Designing a nanobody against a DksA C4-type domain-containing protein

The target is a DksA C4-type domain-containing protein from Xanthomonadaceae: MGHNDHMDDNDGLAEFLIELLEGEHLDGAAAGITRRVIDRGLESLTDKQKFVFERDVMTTFGNATCDACENEIPMSEKAHALQNGGMCNYCWHMMEKLKNE

The starting nanobody, numbered sequentially along its chain, is: QVQLVESGGGSVQAGGSLRLSCAASGYTDNNYVIGWFRQAPGKEREGVAALKVLFGRTYYADSVKGRFTVSLDNAKNTVYLQMNSLKPEDTALYYCAAARAGFGNVFAPAAYKYWGQGTQVTVSA

A model of the two together, with the target as the first chain:
């Protein structure tokens, strides 16, 4: 039943963490700790590593507001926002439609 | 990989203007930010302006708002910092810096991975 030792995708959290790594937003200890969370879950971290993860990853990147409308970007949209310069999906869509017209 | 080349520094009298250039190469898409920083002797490096390339959004520190303008020339992959109404306190070594765009504080030097060599701006009273 419990096959999965990996982090569950919790409203896009895994995609967000993956994009932080692939987009080179993290380095050093923060990057290594984030890779471990993706692979083995938060509970695989020591207490010191959990502190670094919460401070340098989740707090630093987790309370983002949209670059255009200033609304909070929900977790499910954060990975895409990192690829689009910091916009929520609605504002990204509107800007893309105007750009292509 | 990513390379940044600044130019345009020099000496002017107070009230004058200068335009700095930052030519960027090495990014494969437009999802990056160019930040302008400055460092005066004995002081910490501080962010003054930034531009996120993808949609051309701009950011300014309060100390330069209304006097400095950042802009992009897509054809040349070059970001400009137009500095008007210069004051002696604007005297500093000016750097451009680049990173993938994201949520971070665009004025924090730690947010930027690539840095230019710096160009001197000197404003005489």

Every structure and binding outcome here comes from computation, not measurement.

For predicted binding to the target, is the F55D mutant an upgrade or a downgrade? Neither; a sideways move. In the binder's CDR2, F55 rests against the target's M87, W92 and M95. Aspartate keeps only M95, while the binder's R57 picks up M87, perhaps offsetting the lost hydrophobic contact. The starting design remains the baseline, which changes only when a mutant beats it.

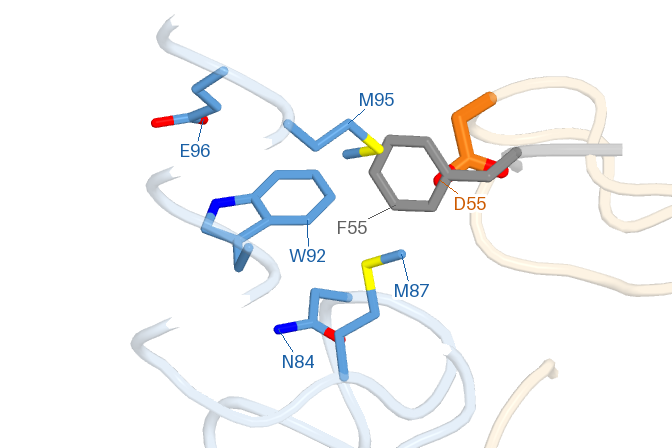
F55D near the target's M87, W92 and M95, with the old side chain gray, the new one orange and target residues blue. These views use one predicted model apiece and draw its polar contacts as dashes; the discussion ignores those that don't recur across predictions.

What does R57T do to the modelled interaction? It loosens it. The CDR2 arginine forms a salt bridge with D67, in a target loop, and hydrogen-bonds to that residue's backbone. Threonine is short and uncharged, so it probably cannot do the same, and the mutant has no reliable placement on the target.

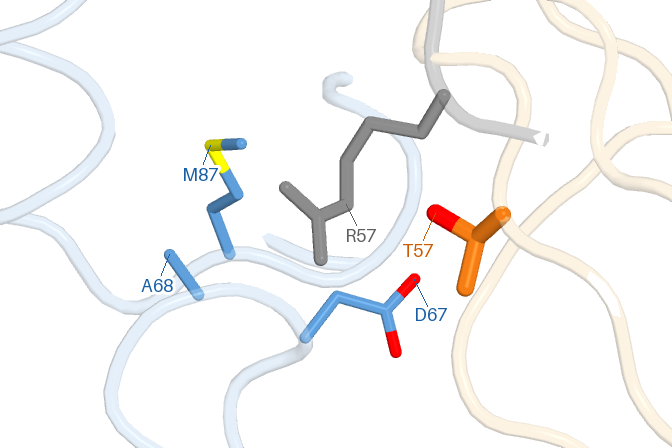
R57T beside the target's D67, A68 and M87.

Is the mutant combining F55N and G102P worth pursuing? Not for binding; the prediction is about unchanged. The nanobody shifts, and N55 trades the hydrophobic contacts for a hydrogen bond to the target's D67. In CDR3, proline settles against the target's L82, G85 and G86, which glycine only grazed. The binder's R57 gains a salt bridge to the target's E70, but its N31 loses hold of the target's L82 and Q83. Gains and losses seem to cancel, and neither mutation is kept.

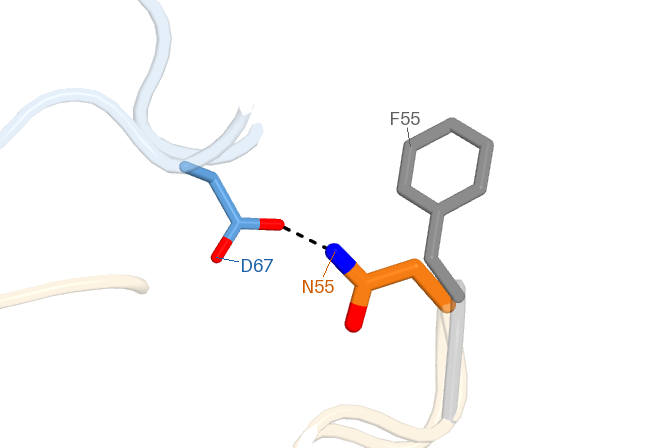
F55N and the target's D67, with the old binder laid onto the new pose.

Is G102I an upgrade or a downgrade for predicted binding? A downgrade. The binder's G102 only brushes the target's H25, L82, G85 and G86, and with isoleucine the binding mode becomes uncertain. A bulky, branched side chain may not fit where compact proline did, though proline had F55N alongside it.

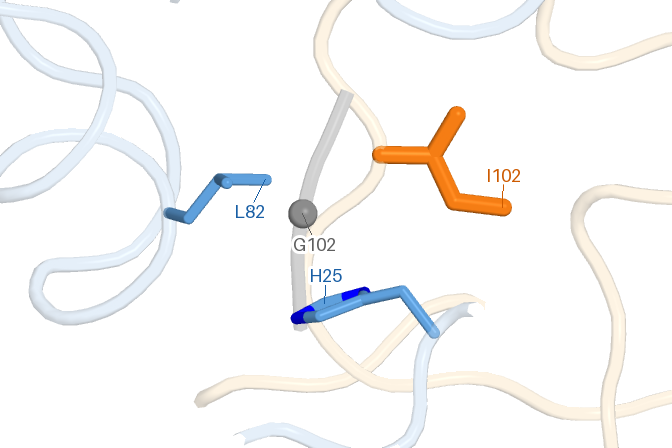
G102I beside the target's H25 and L82.

What do L54Y and R57P together do to the predicted interaction? They loosen it greatly. In CDR2, L54 lay against the target's N84 and R57 held its D67; the mutant finds no convincing position. Proline removes the charge and restricts the backbone, while tyrosine adds bulk, but their effects cannot be separated.

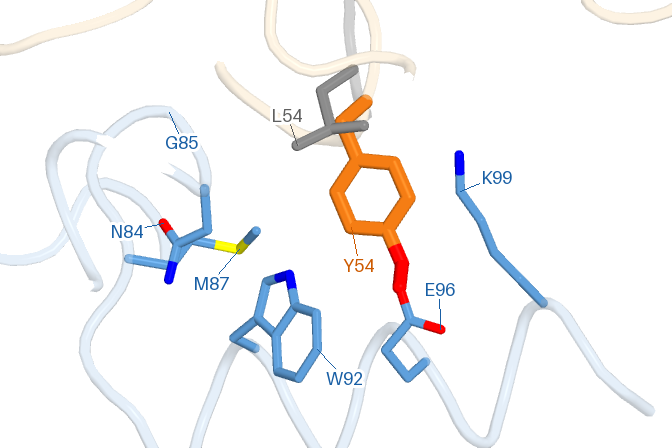
L54Y near the target's N84, G85, M87 and W92.

Is L54V worth pursuing? No, it is predicted to bind worse, with no dependable pose. Valine is still hydrophobic but shorter, and may fall short of the target's N84, which leucine touches.

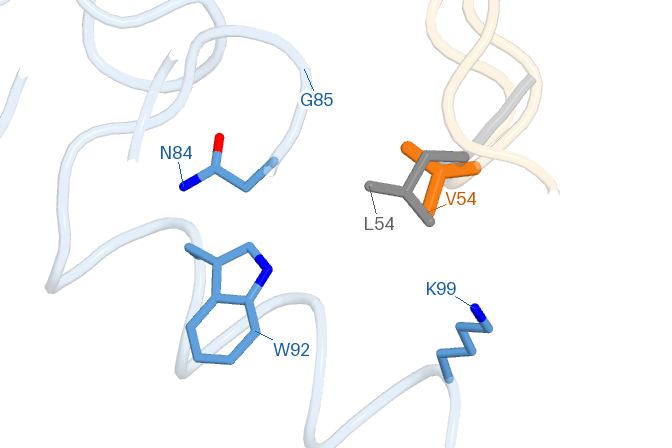
L54V near the target's N84, G85, W92 and K99.

Is F55Q a predicted upgrade or downgrade? A downgrade. The ring that met the target's M87, W92 and M95 is gone, and the model cannot place the mutant with confidence. Aspartate was tolerated here, as was asparagine alongside G102P, so polarity alone is not the cause, and the contacts leave the difference unexplained.

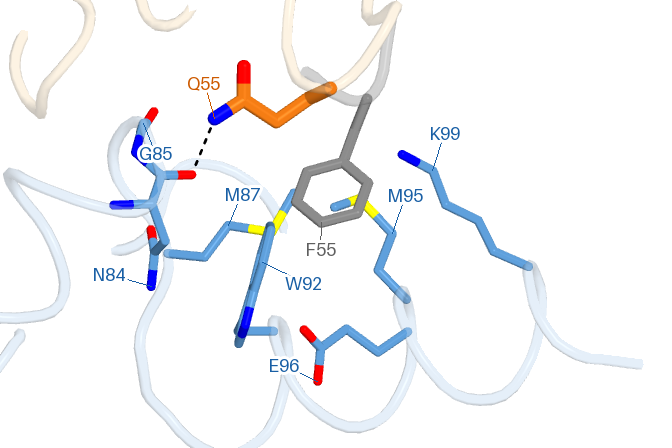
F55Q near the target's M87, W92 and M95.

What does pairing R57K with F103Y do to the modelled interaction? It loosens it, leaving the pose in doubt. The binder's F103, in CDR3, sits in a largely hydrophobic pocket formed by the target's F61, A64, I73, K78, A81, L82 and G86, where an added hydroxyl could be awkward. Lysine keeps the charge that suits the target's D67 but lacks arginine's broad hydrogen-bonding head. Either mutation, or both, could be responsible.

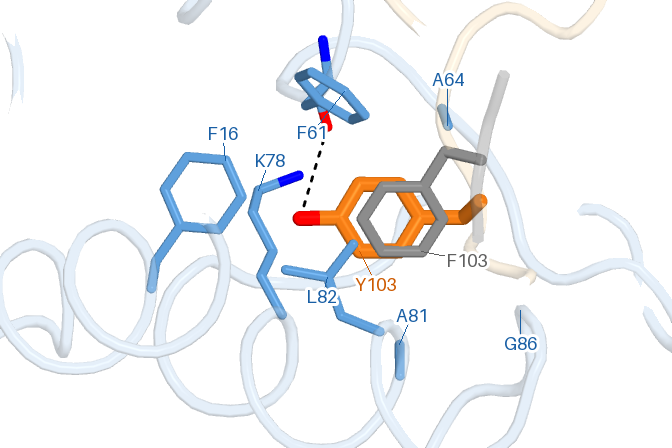
F103Y among the target's F61, A64, K78, A81 and L82.

Is L54H worth pursuing? No, its computed binding is worse. A polar ring replaces the leucine lying against the target's N84, and no clear binding mode emerges. Together with the valine result, this suggests that leucine's particular shape suits the spot.

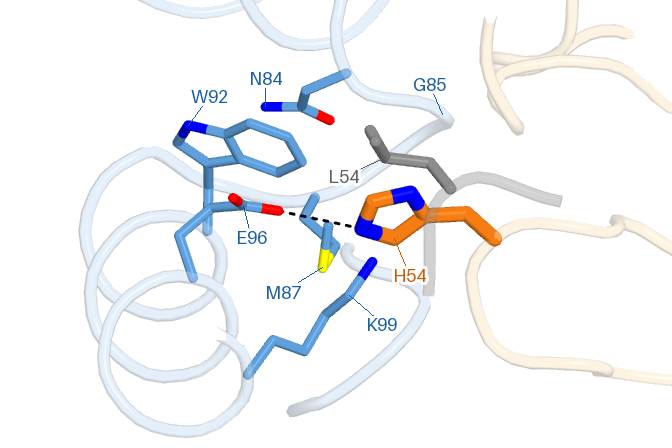
L54H near the target's N84, G85, M87 and W92.

For predicted binding, is R57E an upgrade or a downgrade? A large downgrade, with no trustworthy pose. The arginine that paired with the target's D67 becomes an acid, so attraction probably turns to repulsion.

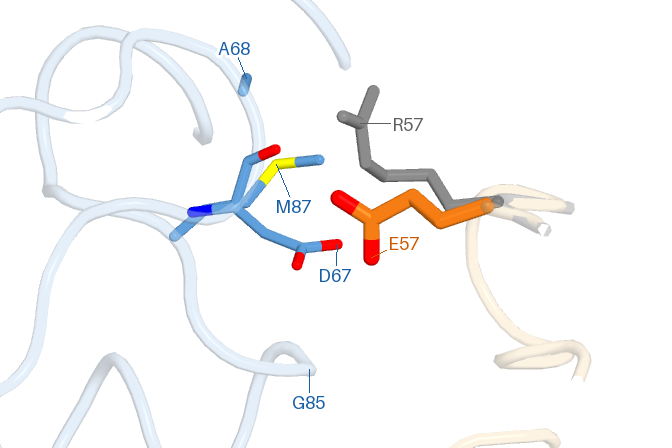
R57E near the target's D67, A68 and M87, with the mutant laid onto the earlier design's pose.

What does R57H do to the predicted interaction? It loosens it, and the placement is again uncertain. Histidine is shorter than arginine and mostly neutral, likely a poor substitute in the salt bridge to the target's D67.

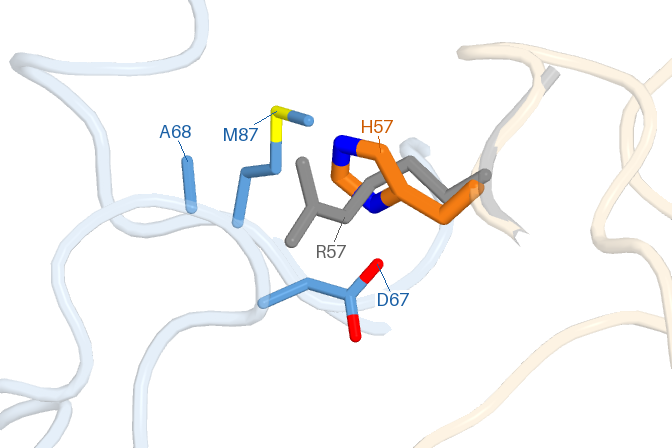
R57H near the target's D67, A68 and M87, with the mutant laid onto the earlier design's pose.

Is R57N worth pursuing? No, it is expected to bind worse, and it has no settled pose. Asparagine can donate hydrogen bonds, but the target's D67 seems to call for arginine's reach and positive charge as well.

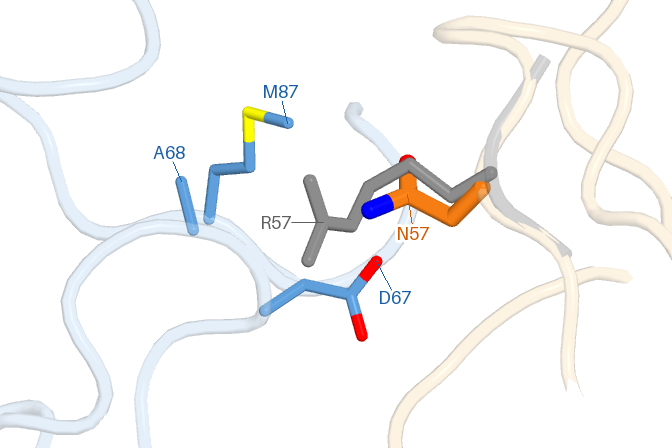
R57N near the target's D67, A68 and M87, with the mutant laid onto the earlier design's pose.

Is the mutant with V33Y and A111T a predicted upgrade or downgrade? An upgrade. Neither original residue had steady contact with the target. Now Y33, in CDR1, leans against the target's D67 and hydrogen-bonds to it, while T111, in CDR3, just grazes the target's helical T60 and F61. The nanobody shifts: its F55 meets the target's D67 and A68, its R57 bonds to the A68 backbone, and its N31 lets go of the target's L82 and Q83. Closer engagement of the D67 loop is a plausible explanation, though neither mutation is tested alone. Both enter the new baseline.

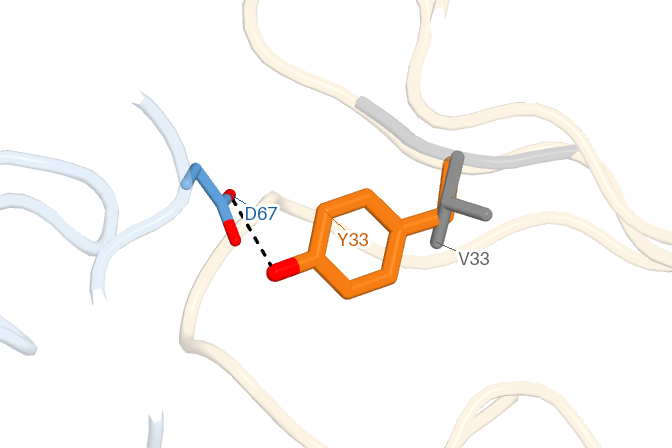
V33Y and the target's D67, with the old binder laid onto the new pose.

What does R100D do to the modelled interaction of this new baseline? It loosens it. The CDR3 arginine rested against H25, in a target loop, whereas aspartate makes no lasting contact. A negative charge may be unwelcome near the target's acidic E24 and D27.

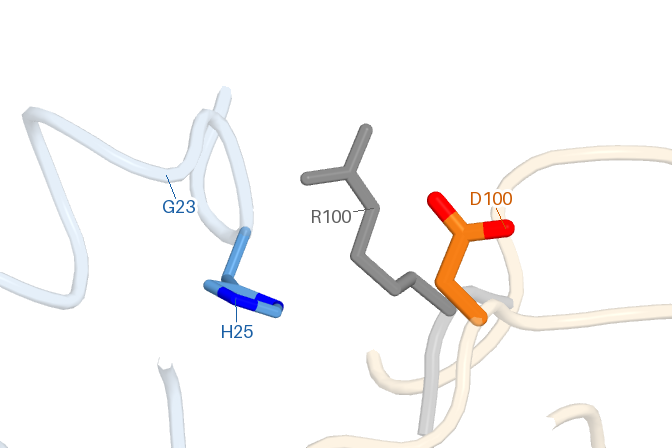
R100D near the target's G23 and H25.

Is R100Q worth pursuing? Yes, it is predicted to bind better. Glutamine also gives up the target's H25, so that loss alone is unlikely to explain the aspartate result. Elsewhere, the binder's F103 regains contact with the target's F61, and its A101 loses the target's G85. A neutral side chain may let CDR3 settle more comfortably, but the contacts offer no clear reason. R100Q joins the baseline.

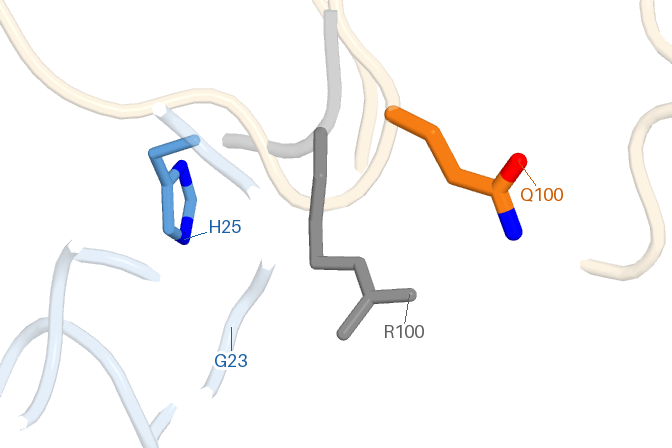
R100Q near the target's G23 and H25.

For predicted binding, is F103L an upgrade or a downgrade? An upgrade. Leucine keeps the target's A64, K78, A81 and L82, while giving up phenylalanine's contacts with F16, F61, I73 and G86. The reduced contact does not itself explain the gain; perhaps a smaller hydrophobic side chain fits the pocket with less strain. The mutation is kept.

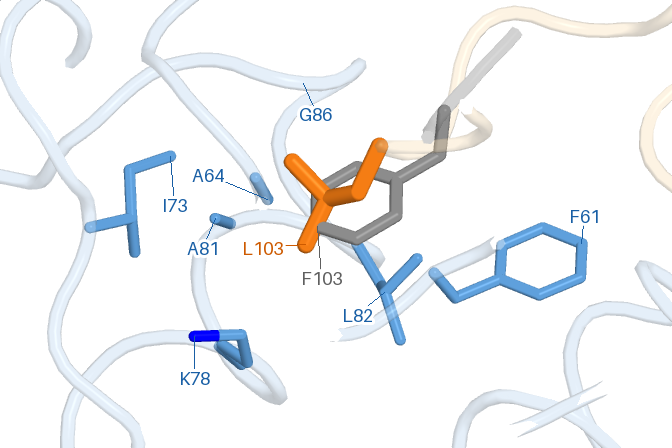
F103L among the target's F61, A64, I73, K78, A81 and L82.

The best design carries V33Y, R100Q, F103L and A111T. It is predicted to bind far better than the starting nanobody, through a confidently modelled interface: QVQLVESGGGSVQAGGSLRLSCAASGYTDNNYYIGWFRQAPGKEREGVAALKVLFGRTYYADSVKGRFTVSLDNAKNTVYLQMNSLKPEDTALYYCAAAQAGLGNVFAPATYKYWGQGTQVTVSA

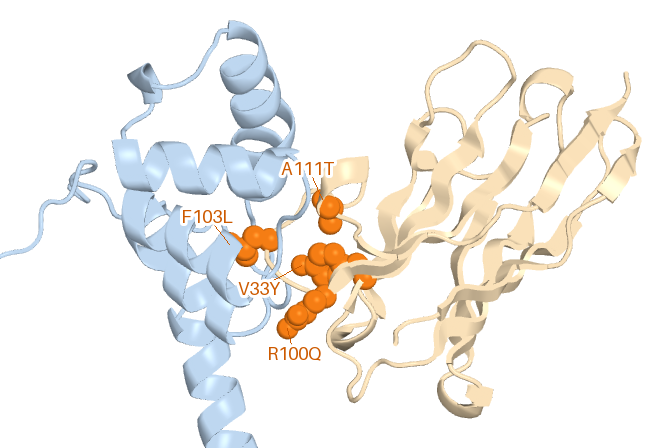
The whole final complex, with the target pale blue, the binder pale orange and side chains that differ from the start as orange spheres.

What, then, does this target want? The predictions favor a binder that surrounds the acidic loop from D67 to E70 with positive charges and hydrogen-bond donors. In the final model, the binder's Y33 hydrogen-bonds to D67 and its K52 forms a salt bridge there, while its R57 bonds to the backbone of D67 and A68 and pairs with E70. The binder's F55 covers the target's D67, A68 and M87, although this position tolerated some substitution in the starting design.

On the CDR3 side, the predictions favor hydrophobic leucine at binder position 103, against the target's A64, K78, A81 and L82, and neutral glutamine at 100. The binder's N105, A108 and A110 lie along the target's helix around T60, and its K113 reaches the target's E24 and D27.

The predictions argue against replacing the binder's R57, especially with an acid, and against exchanging its L54. They also disfavor glutamine at binder position 55, isoleucine at 102 and aspartate at 100.